The starting design is a nanobody that sits against a type II toxin-antitoxin system RelE/ParE family toxin from Bacteroidota, meeting it with the CDR2 and CDR3 loops.

Target sequence: MKREVVITPLAFYEIENLFEFLVLKWNHKVKTKFSNKLNDIINLIADDPEMFPVSNKSRRIRKCVISKQSILFYKFNDKHIVILSLFDTRQDPNKINKIK

Starting nanobody: QVQLVESGGGLVQTGDSLRLSCAASGRTSSIGSLGWFRQAPGKERELVAAIIRLVGTTYYADFAKGRFTISRDNAKNMLYLRMSSLKPEDTAVYYCAASTENRLRRNPEDYDYWGQGTQVTVSS

All structures and binding outcomes here are computed predictions, and none comes from an experiment. Numbering runs sequentially along each chain, without an antibody scheme.

In CDR2, Ile52, Leu54 and Val55 cover a hydrophobic patch formed by target strand residues Val5 and Ile7 and helix residues Phe12, Ile15 and Phe19. CDR3 follows that strand, making backbone hydrogen bonds through Asn102 and Leu104, while its Arg103 and Arg105 form salt bridges with target Glu4. Each candidate makes substitutions in the current lead, the best nanobody so far.

## Candidate 1

Problem: What does Thr57Ile do in CDR2?

Solution: The calculation disfavors it. Thr57 hydrogen-bonds to target Asn39, and isoleucine has no hydroxyl to offer. That loss may matter in this setting, but the variant has no reliable pose to inspect.

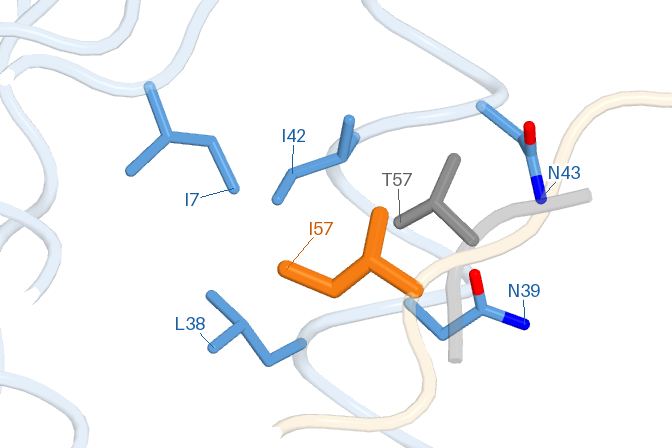
Thr57Ile near target Asn39 and Ile42, with the old side chain gray, the new one orange and target residues blue. Dashes in these pictures mark polar contacts in a single prediction; the text follows the consensus of the predictions, so the two can differ.

## Candidate 2

Problem: How does Ile52Tyr + Val55Trp + Thr57Ile + Arg103Lys fare?

Solution: It is less likely to bind, by the model, which cannot place it confidently. Ile52 and Val55 both rest against target Ile7, where two large rings may compete for room. Lysine may also fail to reproduce the bonds from Arg103 to target Glu4 and His80.

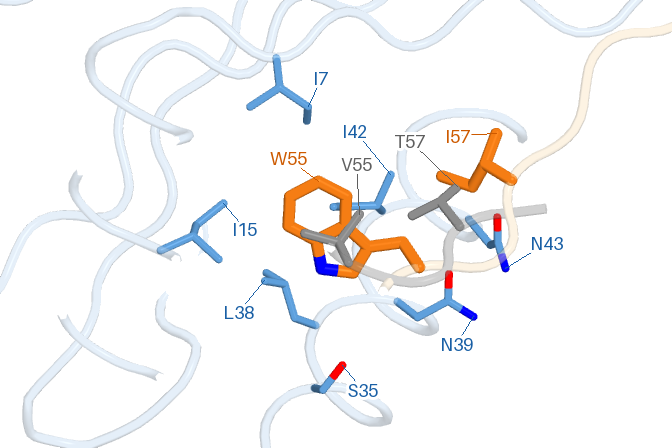
Val55Trp and Thr57Ile near target Ile7, Ile15 and Asn39.

## Candidate 3

Problem: What follows from Gly56Gln + Leu104Trp + Arg105Lys?

Solution: The set is disfavored, and its pose is uncertain. Gly56 only grazes target Asn39, but Leu104 lies against target Val5, where tryptophan may be too bulky. Lysine keeps the charge that Arg105 presents to target Glu4, though with different geometry.

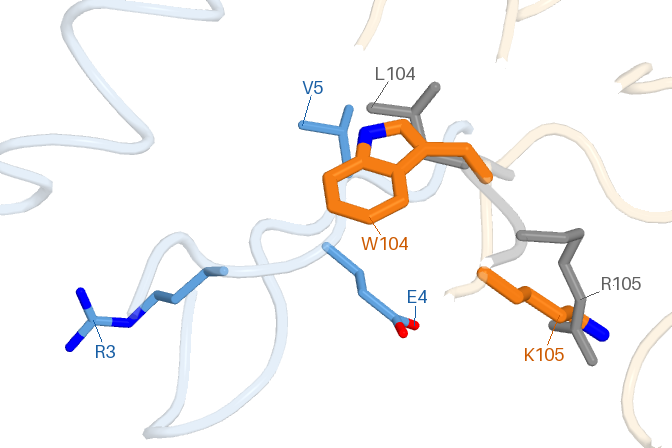
Leu104Trp and Arg105Lys beside target Arg3, Glu4 and Val5.

## Candidate 4

Problem: How does Val55Leu + Thr57Ile + Asn102Gly + Arg106Met compare?

Solution: By the model, binding is less likely, and no dependable pose emerges. The substitutions remove the Asn102 side chain that touches target Phe12 and the arginine that hydrogen-bonds to the target backbone at Lys2 and Arg3. Their individual effects cannot be separated.

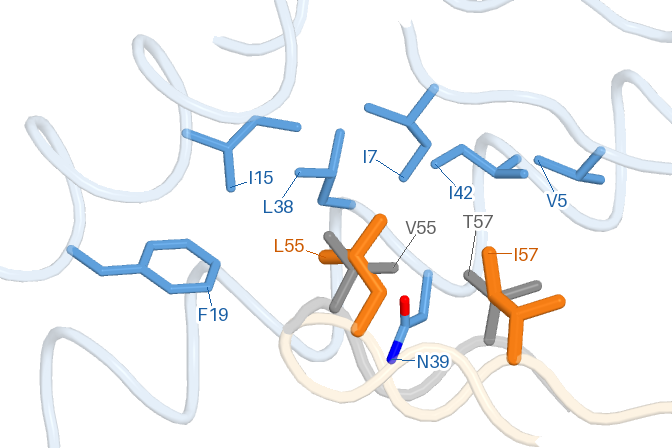
Val55Leu and Thr57Ile near target Ile7, Ile15 and Asn39.

## Candidate 5

Problem: What comes of Ile31Val in CDR1?

Solution: The calculation is essentially indifferent, so the starting design remains the current lead. Valine is one carbon smaller, and neither residue keeps steady contact with the target.

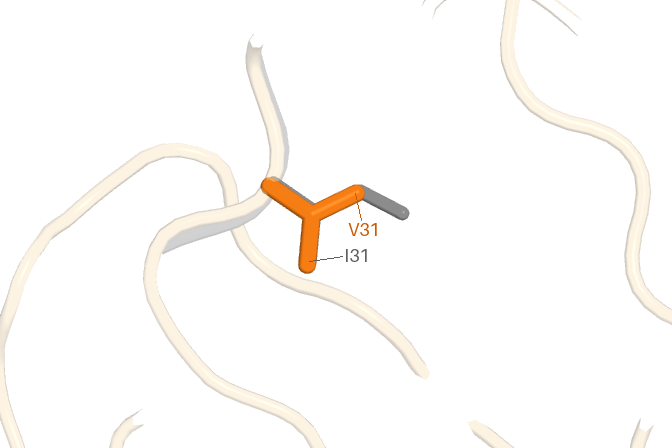
Ile31Val, with no target residue close enough to draw.

## Candidate 6

Problem: Where does Thr57Asp + Thr58Ile + Arg103Lys + Arg105Ala leave the design?

Solution: It is disfavored by the calculation and cannot be placed reliably. Both arginines that pair with target Glu4 are replaced, plausibly weakening the modelled attraction. Aspartate also brings a charge near target Asn39, while Thr58 has little contact to lose.

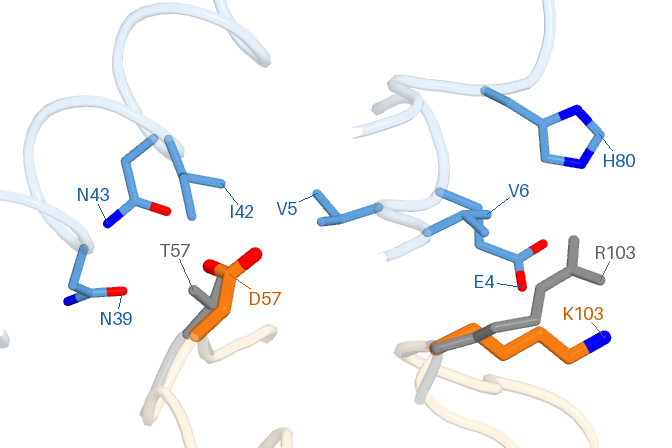
Thr57Asp and Arg103Lys, overlaid on the earlier pose, near target Glu4, Asn39 and His80.

## Candidate 7

Problem: What does the model make of Gly32Arg + Ile52Phe + Gly56Ser + Thr57Ile?

Solution: This design is far more likely to bind, by the model, and becomes the current lead. Arg32 reaches target Phe12, where glycine has no steady contact. Phe52 puts a larger hydrophobic surface on target Val5 and Ile7. Ile57 trades hydrogen bonds to target Asn39 for packing against Val5, Asn39 and Ile42, while the binder's Ser56 picks up a backbone hydrogen bond with that asparagine.

Elsewhere, Arg53 gains a salt bridge to target Glu16, and Leu104 loses its backbone bond with target Val5. Thr57Ile is disfavored alone, so its effect may depend on its neighbors, perhaps because Ser56 takes over the polar role. The gain belongs to the whole set.

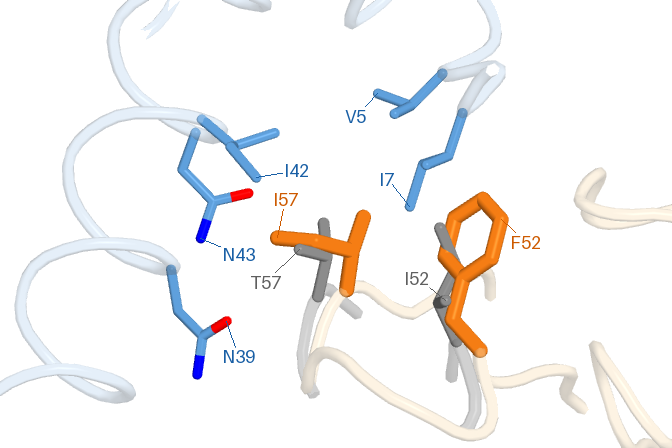
Thr57Ile and Ile52Phe with target Val5, Ile7, Asn39 and Ile42.

## Candidate 8

Problem: What is the effect of Thr100Val in CDR3?

Solution: The calculation disfavors it. A methyl replaces a hydroxyl, but neither residue steadily touches the target, so the contacts do not explain the result.

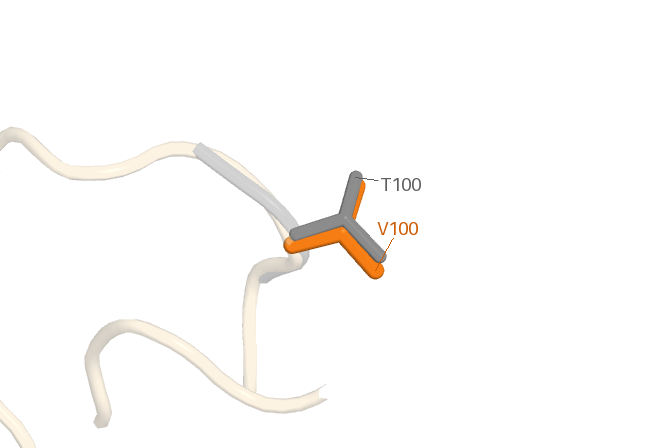
Thr100Val, with no target residue within drawing range.

## Candidate 9

Problem: How does Asn102Asp fare in the same loop?

Solution: It is favored and joins the current lead. Aspartate keeps the backbone hydrogen bond with target Ile7, while its packing shifts from target Ile7 and Phe12 to Val6. Arg32 adds contact with target Pro9, Arg53 meets target Phe12, and Val55 moves from target Ile15 to Leu38. The benefit may lie in this resettling, since the new charge forms no salt bridge with the target.

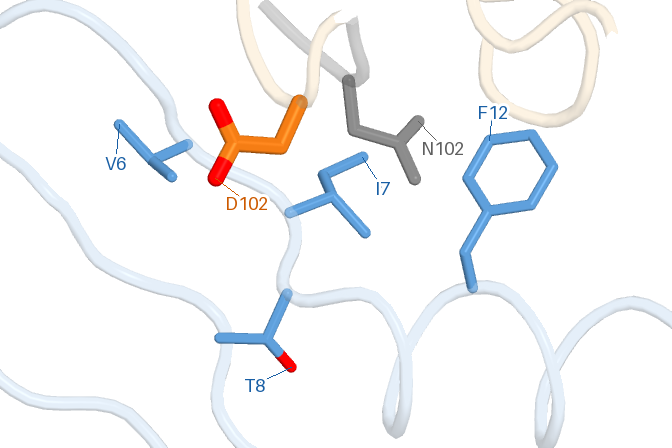
Asn102Asp beside target Val6, Ile7, Thr8 and Phe12.

## Candidate 10

Problem: What does Glu109Asp do in CDR3?

Solution: Predicted binding is about the same, and the substitution is not kept. The side chain shortens but retains its charge, with no lasting target contact in either form.

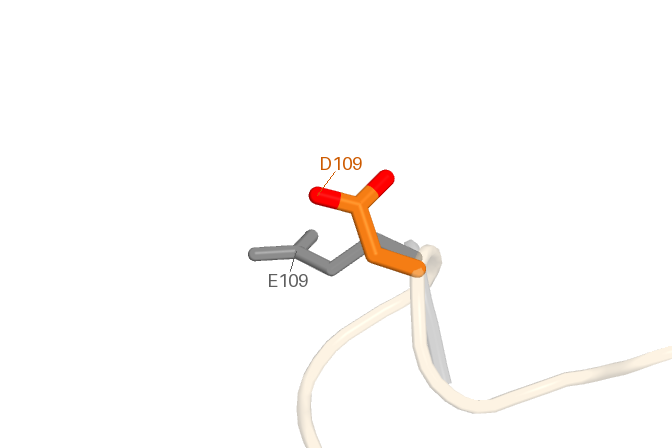
Glu109Asp, with no target residue near enough to show.

## Candidate 11

Problem: What happens with Arg32Gly + Phe52Ile + Ile57Thr + Asp102Asn?

Solution: The model finds binding far less likely and settles on no clear pose. Of the accumulated substitutions only Ser56 remains, and it appears insufficient without the side chains that cover target Pro9, Phe12, Val5, Ile7 and Ile42.

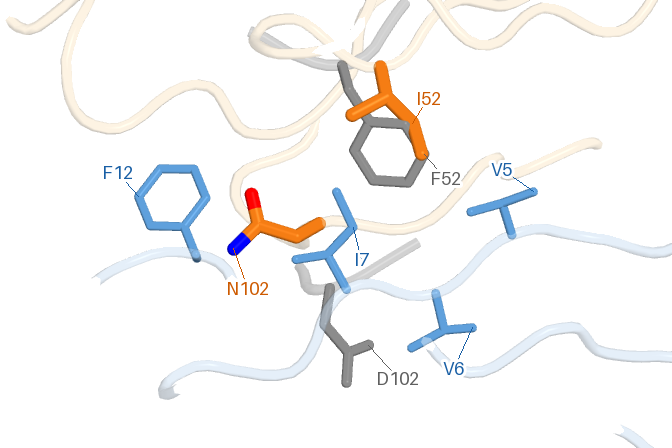
Asp102Asn and Phe52Ile near target Val5, Val6, Ile7 and Phe12.

## Candidate 12

Problem: How does Phe52Arg + Leu54Lys + Val55Phe + Asp102Tyr compare?

Solution: It is strongly disfavored, with no trustworthy pose. Phe52 and Leu54 cover hydrophobic target residues including Ile7 and Ile15, where burying positive charges is probably costly. The new rings at 55 and 102 could add crowding.

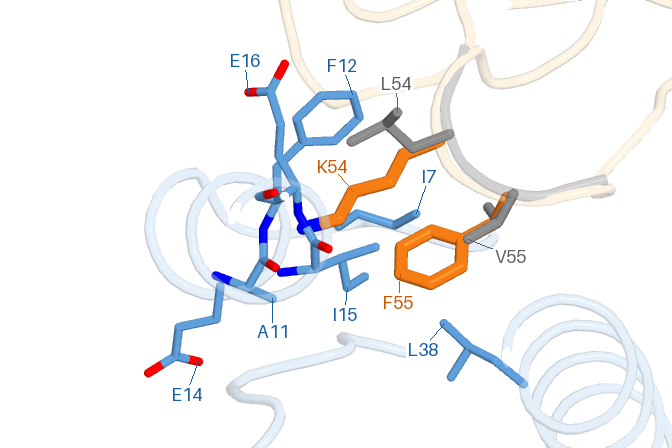
Val55Phe and Leu54Lys, overlaid on the earlier pose, near target Phe12, Ile15 and Leu38.

## Candidate 13

Problem: What follows from Ile31Val + Arg32Val + Leu54Val + Leu104Phe?

Solution: Binding becomes much less likely, by the model, and the pose is unresolved. Arg32 and Leu54 both lean on target Phe12, which short valines may fail to reach. Ile31 and Leu104 only brush the target beforehand.

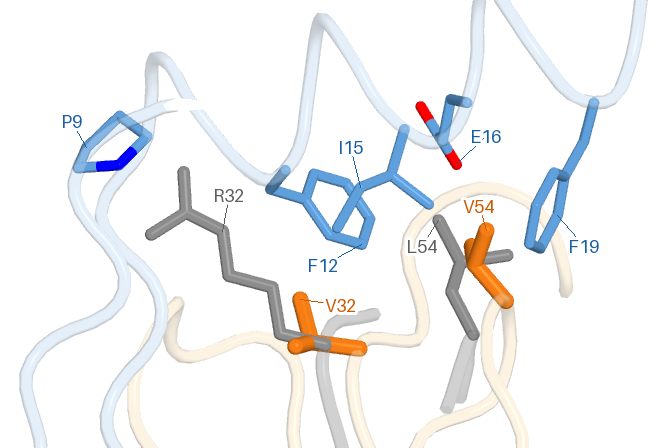
Leu54Val and Arg32Val near target Pro9, Phe12 and Ile15.

## Candidate 14

Problem: What does Phe52Ile do by itself?

Solution: The calculation strongly disfavors it and no longer places the nanobody with confidence. This isolates Phe52 as important to the current lead. Isoleucine touches the same target Val5 and Ile7 in the starting design, so the ring probably fills that space in a way the smaller, branched chain cannot.

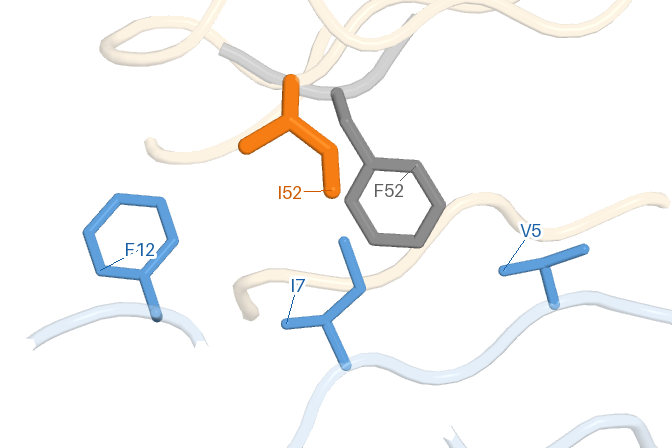
Phe52Ile beside target Val5, Ile7 and Phe12.

## Candidate 15

Problem: How does Phe52Leu + Arg53Leu + Arg103Tyr + Leu104Arg fare?

Solution: It is far less likely to bind, by the model, and lacks a convincing pose. The ring at 52 goes, along with the salt bridges from Arg53 to target Glu16 and from Arg103 to target Glu4. Any of these losses could contribute.

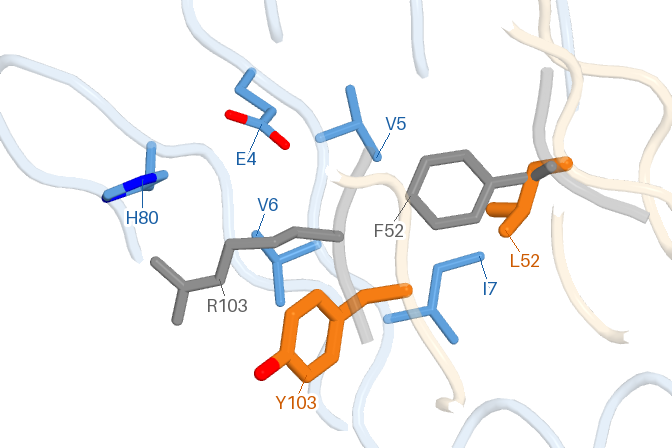
Arg103Tyr and Phe52Leu near target Glu4, Val5, Ile7 and His80.

## Candidate 16

Problem: What comes of Arg32Gly + Phe52Ile + Ile57Thr?

Solution: The trio is heavily disfavored, leaving the placement uncertain. Keeping Ser56 and Asp102 does not make up for trimming the side chains on target Phe12, Ile7 and Ile42. Phe52Ile alone causes a large drop, so the cost of the other two stays unknown.

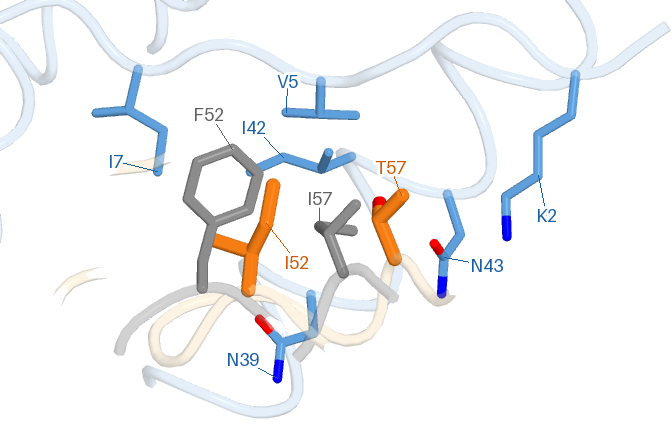
Ile57Thr and Phe52Ile near target Val5, Ile7 and Ile42.

## Candidate 17

Problem: Where does Leu54Gln + Val55Ile + Ser56Phe + Leu104Ile leave the design?

Solution: The model makes it far less likely to bind and offers no firm pose. Glutamine puts a polar amide where Leu54 meets target Phe12 and Ile15, and phenylalanine replaces the small serine bonded to target Asn39. Both seem poor matches, though the milder substitutions may matter too.

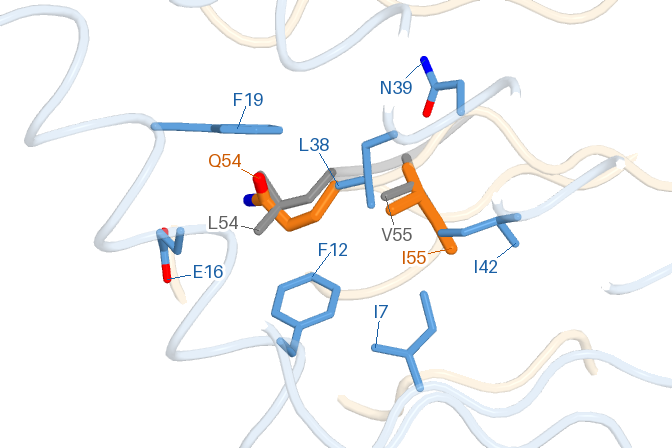
Val55Ile and Leu54Gln, overlaid on the earlier pose, near target Phe12, Glu16 and Leu38.

## Candidate 18

Problem: What is the effect of Ser29Ala + Phe52Ser + Leu54Phe + Ser56Arg?

Solution: It is strongly disfavored, again without a reliable pose. Serine at 52 probably leaves target Val5 and Ile7 poorly covered, while larger residues at 54 and 56 may crowd the target helices. Ser29 has only a glancing contact with target Glu16 to lose.

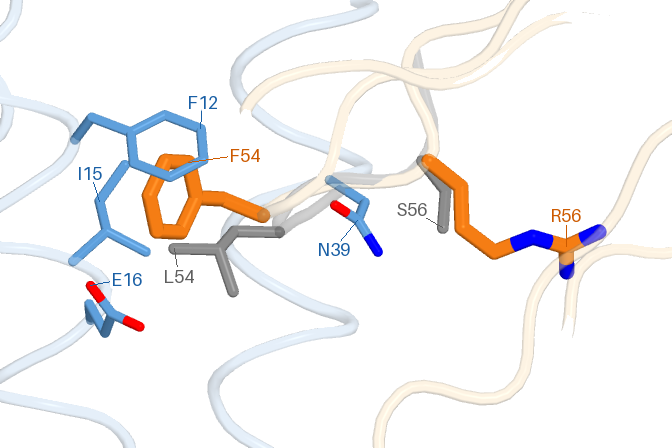
Leu54Phe and Ser56Arg, overlaid on the earlier pose, near target Phe12, Ile15 and Asn39.

## Candidate 19

Problem: What happens with Ile31Val + Asp102Gly + Glu109Asp?

Solution: The calculation favors it, and all three substitutions enter the current lead. Gly102 gives up packing against target Val6 but keeps the backbone bond with target Ile7, which needs no side chain. Phe52 gains contact with target Phe12 as Arg53 loses it, and Ser56 retains only its backbone bond with target Asn39.

Val31 and Asp109 make no steady target contact, and each changes little when tried alone. That points toward glycine, perhaps through its flexibility, but no candidate isolates it.

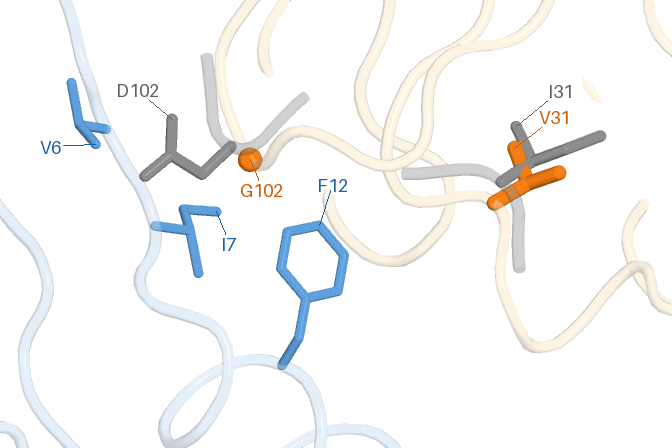
Asp102Gly and Ile31Val with target Val6, Ile7 and Phe12.

## What the target wants

The best design overall carries Ile31Val + Gly32Arg + Ile52Phe + Gly56Ser + Thr57Ile + Asn102Gly + Glu109Asp. By the model, it is far more likely to bind than the starting design, and its interface is confidently predicted.

Final nanobody: QVQLVESGGGLVQTGDSLRLSCAASGRTSSVRSLGWFRQAPGKERELVAAIFRLVSITYYADFAKGRFTISRDNAKNMLYLRMSSLKPEDTAVYYCAASTEGRLRRNPDDYDYWGQGTQVTVSS

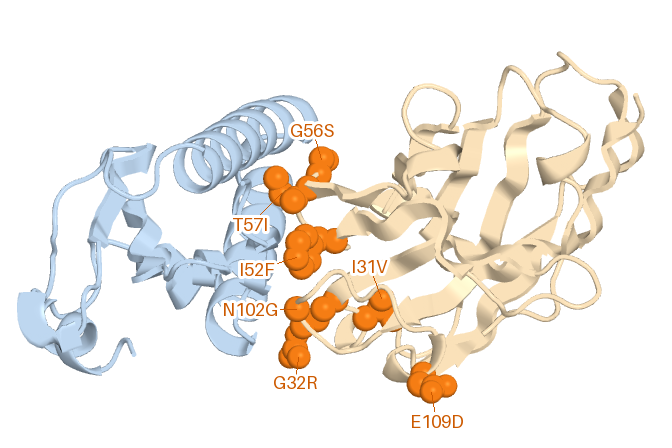
The final complex, with the target pale blue, the binder pale orange and side chains that differ from the start as orange spheres.

The predictions favor a hydrophobic CDR2 spanning the target's strand and helices. The clearest preference is phenylalanine at 52, against target Val5, Ile7 and Phe12. Aliphatic side chains surround it: Leu54 on target Phe12 and Ile15, Val55 on target Leu38, and Ile57 on target Val5 and Ile42. Small Ser56 meets target Asn39, and long Arg32 reaches target Pro9 and Phe12. Support for these surrounding residues comes from contacts and combined substitutions.

Around that core, the favored designs keep Arg53 paired with target Glu16, and Arg103 with target Glu4 and His80. Position 102 supplies a backbone bond to target Ile7, for which glycine suffices in the final setting.

The predictions disfavor shrinking Phe52, as well as combinations that put polar or charged residues at 52 or 54 or replace the arginines at 53 and 103. They also disfavor Thr100Val, for reasons the contacts do not reveal, and favor Ile57 only alongside the substitutions that arrive with it.